# Fitting a nanobody to the colicin M immunity protein

The nanobody covers a stretch of β-strands on the colicin M immunity protein, bordered by loops and helical turns. This surface has a hydrophobic middle and a rim rich in charges.

Target sequence: MLLFFSGSEDKGPACYQVSDEQARTFVKNDYLQRMKRWDNDVQLLGTEIPKITWEKIERSLTDVEDEKTLLVPFKAEGPEGKRMYYGMYHCEEGYVEYAND

Starting nanobody: QWQLVESGGGLVQAGGSLRLSCTASGFTLSRFFVGWYRQTAGNEREWVAFITRGGNTFYADSVEGRFTISRDNAKNTVYLQMNSLKPEDTAVYYCAAYLLDRGTGTLSSYWGQGTPVTVSS

Predicted starting complex, target first:
Amino acid sequence: MLLFFSGSEDKGPACYQVSDEQARTFVKNDYLQRMKRWDNDVQLLGTEIPKITWEKIERSLTDVEDEKTLLVPFKAEGPEGKRMYYGMYHCEEGYVEYAND
Amino acid sequence: QWQLVESGGGLVQAGGSLRLSCTASGFTLSRFFVGWYRQTAGNEREWVAFITRGGNTFYADSVEGRFTISRDNAKNTVYLQMNSLKPEDTAVYYCAAYLLDRGTGTLSSYWGQGTPVTVSS
């Protein structure tokens, strides 16, 4: 249907409403779009489209209904190398922060 | 100069406790997603815990229930409280701070030099 108009806040789902598959899809799409600009990561992997292997999603141990963020760990692998990433998915806000080791 | 410095490591008996500190200088740590990692000789670095800018926490299964990560923004410091320590917790512990610039998409990271922890049986 229609695009969202500015002037109202459109929240994504609460984290308890997000399945592991949905979280992984969101993180994968965001990662592949962003990492193309991370020159060192592209060189390390040897590709802009690495193979993603998912690890166990960690959910906050505090109140489940107050859970604001999911930890979505994954390995990215390309022809030149691999790297471990930790995607911090902010479900309602609809963005991802990243850590790597 | 932007620095992270870990402290609080040392020798402790199994069952004991230690509190590690990770203090930033030259930048405001409250703007960063912060984590603790640990590494034993000859092994890959292992994730231990993360704390978000908003205070949400995550723990590796091996430390859940025994370790607590927290932040004190007034002191520009993140802590790792380690209770019920086991010999398996022996490692060099590192903190790392991460910031994704949402405008440029640049991921910045800062790492400490590490603080050794030895847990004797």

Numbering is sequential along each chain, with no antibody scheme. The binder's CDR1, CDR2 and framework lie over target Leu71, Tyr86, Met88 and Ala99, while CDR3 reaches toward target Trp38 and Tyr98. All structures and changes in binding described here are computed, and none has been checked by experiment.

## Mutant 1

R31T+L107G is predicted to be harmless but brings no gain, so the starting design stays. In CDR1, neither arginine nor threonine at 31 holds a contact. In CDR3, glycine gives up the leucine's packing against target Trp38 and Tyr98. A new hydrogen bond from binder Thr106 to target Asn100 may help compensate.

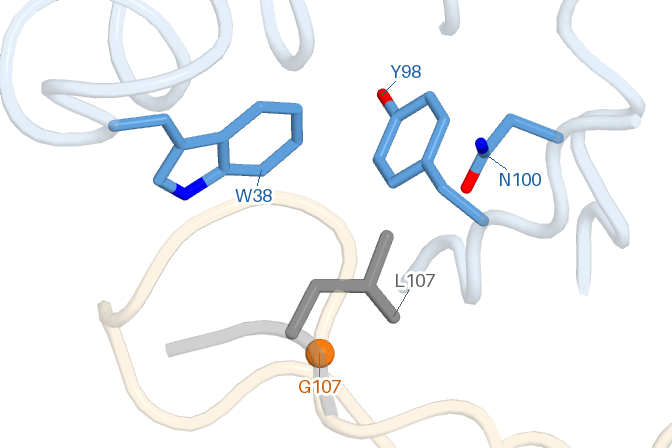
L107G, with the old side chain in gray, the new residue in orange, and target Trp38, Tyr98 and Asn100 in blue. Throughout, dashed lines are the polar contacts of just the one model drawn; a bond that most other predictions lack is treated as absent in the text.

## Mutant 2

With F50M+R53S+Y98L+L107I, predicted affinity is far lower. In the starting design, CDR2's Phe50 rests on target Leu71, Tyr86 and Ala99, and its Arg53 forms a salt bridge with target Glu97. CDR3's Tyr98 hydrogen-bonds to the backbone of target Asn100. The mutant cannot be placed reliably, so its new contacts are unknown.

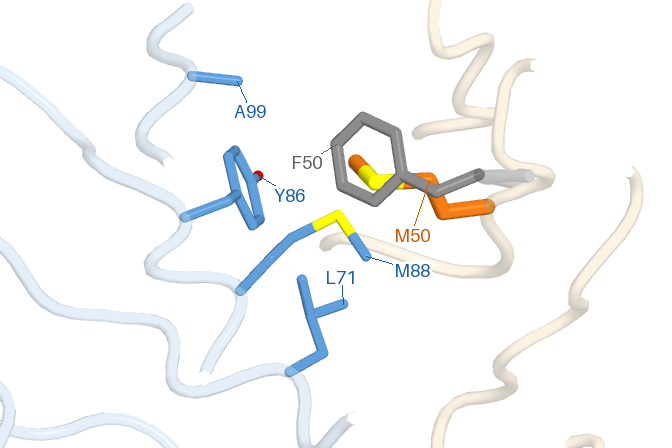
F50M beside target Leu71, Tyr86, Met88 and Ala99.

## Mutant 3

The calculation strongly disfavors F58T+Y98W+L107I. Binder Phe58, in CDR2, spans a patch from target Glu58 to Leu71 and Met88. Small, polar threonine may cover it poorly, but without a trustworthy complex, that effect cannot be separated from the CDR3 substitutions.

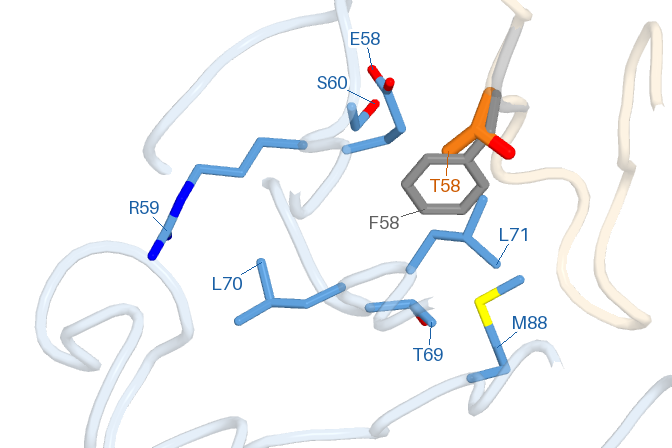
F58T, laid onto the earlier pose, near target Glu58, Leu71 and Met88.

## Mutant 4

F33W+Y98S+R102M is much less likely to bind, by the model. It enlarges the CDR1 ring that touches target Met88 and Ala99, removes the CDR3 ring over target Ala99 and Asn100, and replaces the arginine lying along target Tyr95. Crowding and lost packing are both plausible, though no clear binding mode emerges.

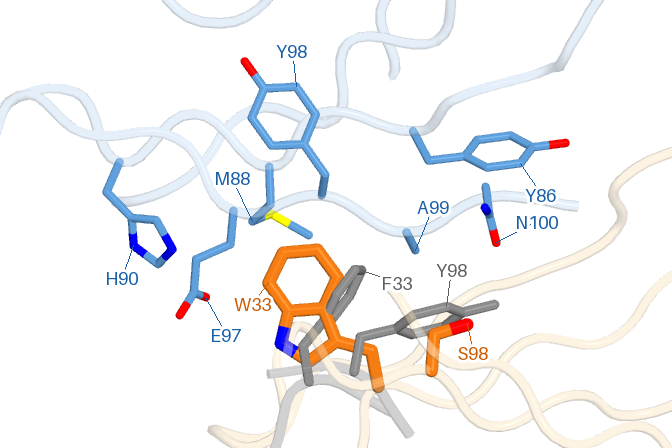
F33W and Y98S near target Met88, Ala99 and Asn100.

## Mutant 5

R53Q+R102S is predicted to be harmful. Binder Gln53 hydrogen-bonds to target Glu97, but lacks the arginine's salt bridge and its hydrogen bond to target Tyr95. Binder Ser102 also lets go of that tyrosine. Loosening both loops here, with nothing gained elsewhere, probably explains the cost.

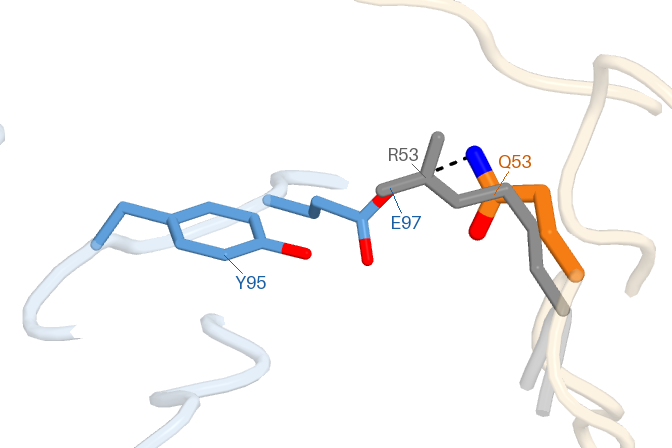
R53Q beside target Tyr95 and Glu97.

## Mutant 6

Predicted affinity falls sharply with F58Q+Y59R+R102Y+T104I. Glutamine puts a polar amide where binder Phe58 covered target leucines, a likely penalty. Binder Tyr59 only grazed the target, while CDR3's Arg102 and Thr104 met target Tyr95 and Arg37. The mutant's placement is too uncertain to show what survives.

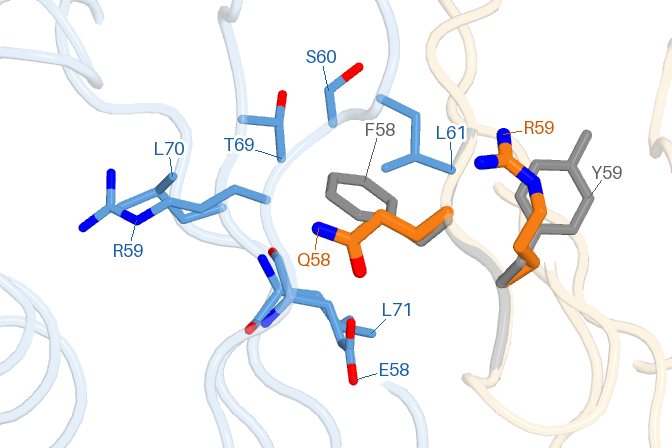
F58Q and Y59R on the earlier pose, near target Glu58, Leu61 and Leu71.

## Mutant 7

F50L+N56Y+G105W is heavily disfavored by the calculation. CDR2 loses its ring over target Leu71 and gains one at 56, previously just brushing target Lys68 and Thr69. Binder Gly105 makes a backbone hydrogen bond to target Trp38, and tryptophan might obstruct that close approach. No dependable structure is available to check.

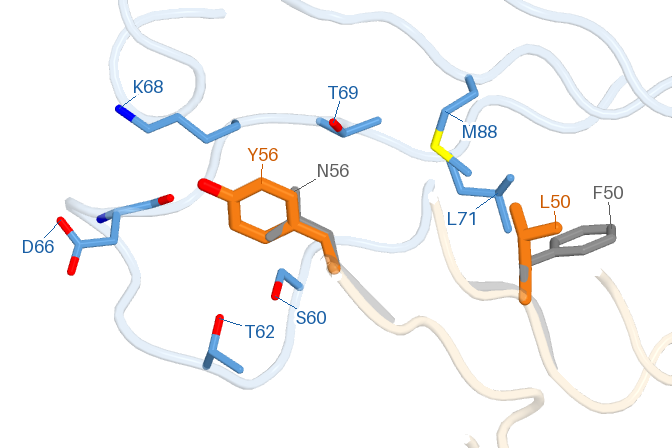
N56Y and F50L on the earlier pose, near target Lys68, Thr69 and Leu71.

## Mutant 8

F33L+T52S is predicted to be helpful and becomes the best design so far. In CDR1, Leu33 keeps the contact with target Met88 and touches Glu97 in place of Ala99. In CDR2, Ser52 meets the same methionine, as threonine did. Smaller side chains may let both loops settle more comfortably, although neither substitution is tested alone.

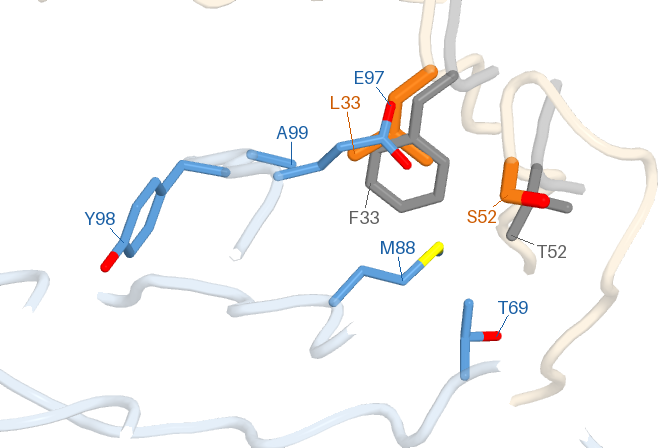
F33L and T52S around target Met88, Glu97 and Ala99.

## Mutant 9

Adding S52M+F58M makes binding far less likely, by the model. Binder Ser52 already reaches target Met88, so a longer side chain may not fit. At 58, a flexible chain replaces the ring on target Leu70 and Leu71. Where either methionine would settle is unresolved.

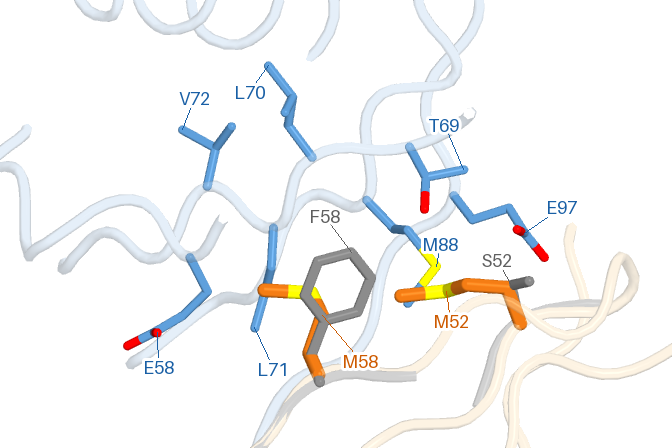
F58M and S52M on the earlier pose, near target Leu70, Leu71 and Met88.

## Mutant 10

S52R+G105F is predicted to be very harmful. Both substitutions put bulk where a small binder residue sits against the target, at Met88 for CDR2 and Trp38 for CDR3. Crowding is a reasonable guess, though the model finds no convincing complex.

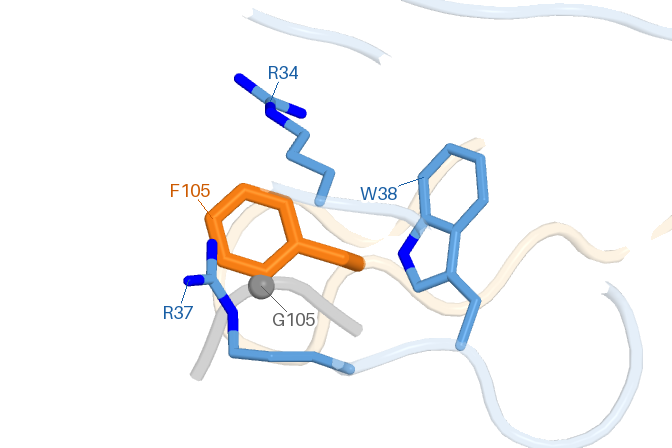
G105F beside target Arg34, Arg37 and Trp38.

## Mutant 11

For L33N+F50W+F58W, predicted affinity is much lower. Asparagine makes the binder's contact with target Met88 polar, and two larger CDR2 rings would have to share the space around target Leu71. Either could hurt, and the binder's position is left undetermined.

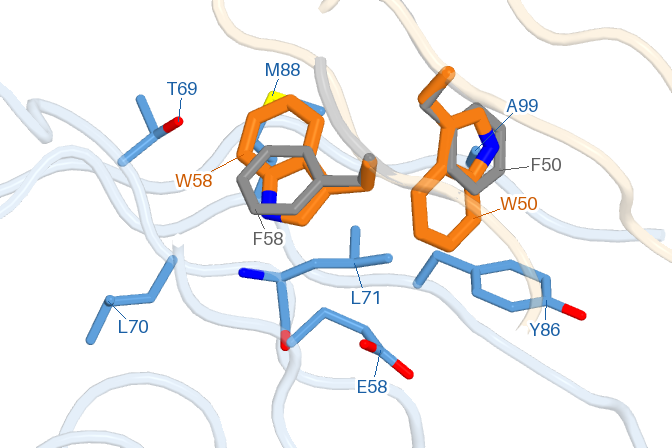
F50W and F58W on the earlier pose, around target Leu71, Tyr86 and Met88.

## Mutant 12

The calculation favors T57H+F58I+Y98H, and all three substitutions join the best design so far. In CDR2, Ile58 retains hydrophobic contact with target Leu70 and Leu71, while His57 only skims the surface. Binder His98 stays on target Ala99 but loses the hydrogen bond to Asn100.

The substituted positions thus explain little. The benefit may lie elsewhere: framework Arg45 gains a salt bridge to target Asp101, and binder Asn56 a hydrogen bond to target His90.

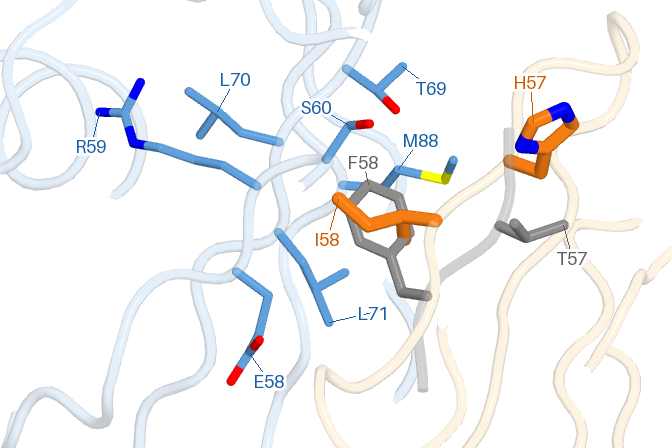
F58I and T57H near target Thr69, Leu70 and Leu71.

## Mutant 13

N56Q+L107Y+S109L lowers predicted affinity. Binder Gln56 stays against target His90 but no longer hydrogen-bonds to it. In CDR3, Leu109 cannot make the serine's hydrogen bond to target Asn100, and Tyr107 loses the leucine's packing on target Trp38, Tyr85 and Tyr98. Any of these losses could contribute.

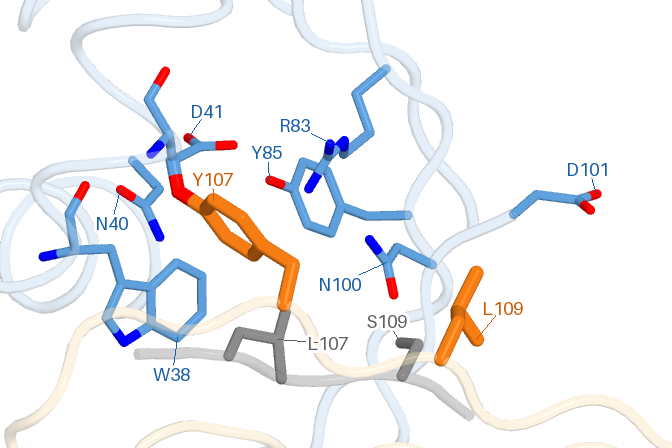
L107Y and S109L near target Trp38, Tyr85 and Asn100.

## Mutant 14

By the model, R53I+T106Y+S109Y is less likely to bind. Binder Ile53 trades the salt bridge to target Glu97 for a backbone hydrogen bond. The new CDR3 tyrosines reach target Asp39 and Arg83, but binder Leu107 slips off target Tyr85 and Asn100. The added contacts apparently fail to repay the losses.

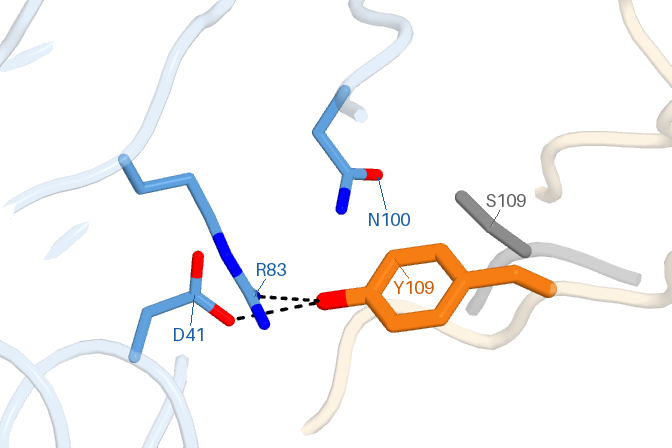
S109Y near target Asp41, Arg83 and Asn100.

## Mutant 15

S52V+G105W is strongly disfavored by the calculation. Valine removes the binder's hydroxyl beside target Met88, and tryptophan replaces the glycine bonded to target Trp38. No reliable pose results, echoing mutants 7 and 10 and suggesting that binder position 105 has little room.

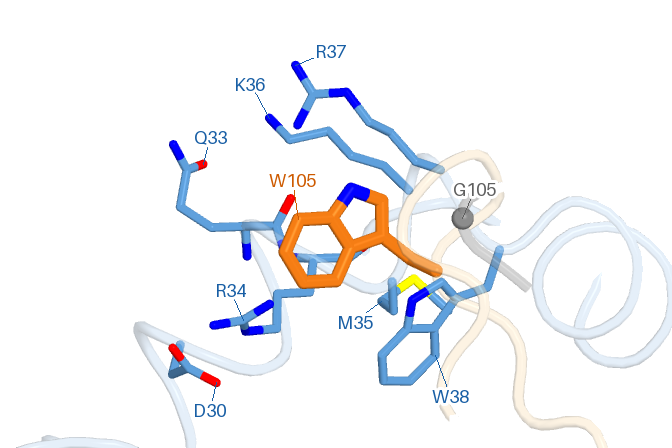
G105W on the earlier pose, near target Arg34, Arg37 and Trp38.

## Mutant 16

F50Y+I58G+Y59H+G105Q is predicted to be severely harmful. In CDR2, it adds a hydroxyl over the hydrophobic middle, deletes the side chain covering target Leu70 and Leu71, and alters the peripheral Tyr59. CDR3 again loses its glycine. With the binding mode uncertain, no one cause can be singled out.

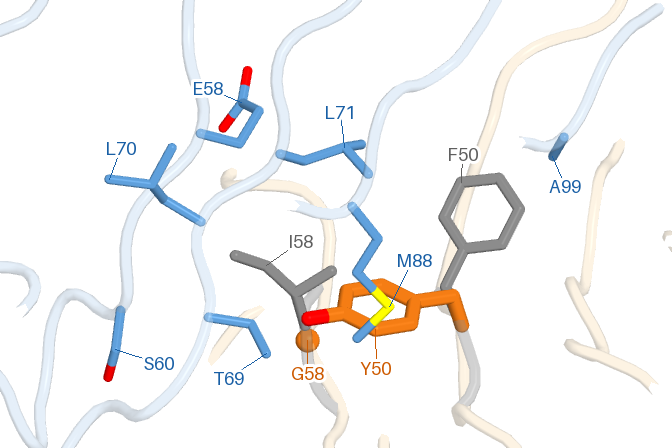
F50Y and I58G on the earlier pose, near target Leu70, Leu71 and Ala99.

## Mutant 17

Predicted affinity is higher with R53S+N56S+H98W+L107Y, and the set is kept. Binder Trp98 extends beyond the histidine's contact with target Ala99 to cover target Tyr98 and Asn100 too. Binder Tyr107 lies against target Trp38 and Tyr98, as leucine did, and adds hydrogen bonds to target Asn100 and the target Tyr98 backbone. In CDR2, Ser53 replaces the salt bridge to target Glu97 with hydrogen bonds, while Ser56 keeps target Thr69 but leaves Lys68 and His90.

R53S, Trp98 and L107Y all appear in disfavored mutants as well, so a poor combination does not rule out its members.

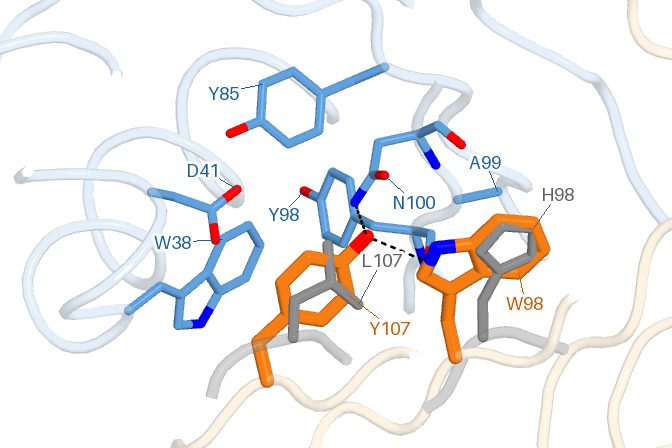
L107Y and H98W against target Trp38, Tyr98, Ala99 and Asn100.

## What this target wants from a binder

Mutant 17 is the best design overall, with predicted affinity far above the start and a confidently modelled interface. It carries F33L+T52S+R53S+N56S+T57H+F58I+Y98W+L107Y.

Final sequence: QWQLVESGGGLVQAGGSLRLSCTASGFTLSRFLVGWYRQTAGNEREWVAFISSGGSHIYADSVEGRFTISRDNAKNTVYLQMNSLKPEDTAVYYCAAWLLDRGTGTYSSYWGQGTPVTVSS

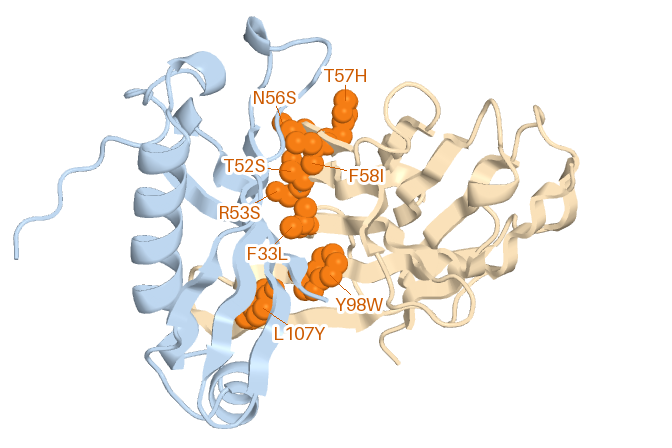
The final complex, with the target pale blue, the binder pale orange and side chains that differ from the start as orange spheres.

The predictions favor hydrophobic cover of target Leu71, Tyr86 and Ala99, supplied by binder Leu33, Trp47, Phe50 and Ile58. Beside this core, they favor a small residue at binder 52 against target Met88, and a hydrogen-bonding side chain at 53 for target Glu97, which need not be charged.

In CDR3, the favored combination has aromatic residues at 98 and 107, which together cover target Trp38 and the strand from Tyr98 to Asn100, with hydrogen bonds reinforcing the packing. Glycine stays at binder 105, where the backbone meets target Trp38.

The predictions argue against replacing binder Phe50 or Gly105, putting bulk at 52, or making 58 polar or tiny. Losing the hydrogen bond from binder Ser109 to target Asn100 also accompanies lower predicted affinity. Every mutant combines substitutions, so these preferences are inferred from patterns, with no position tested alone.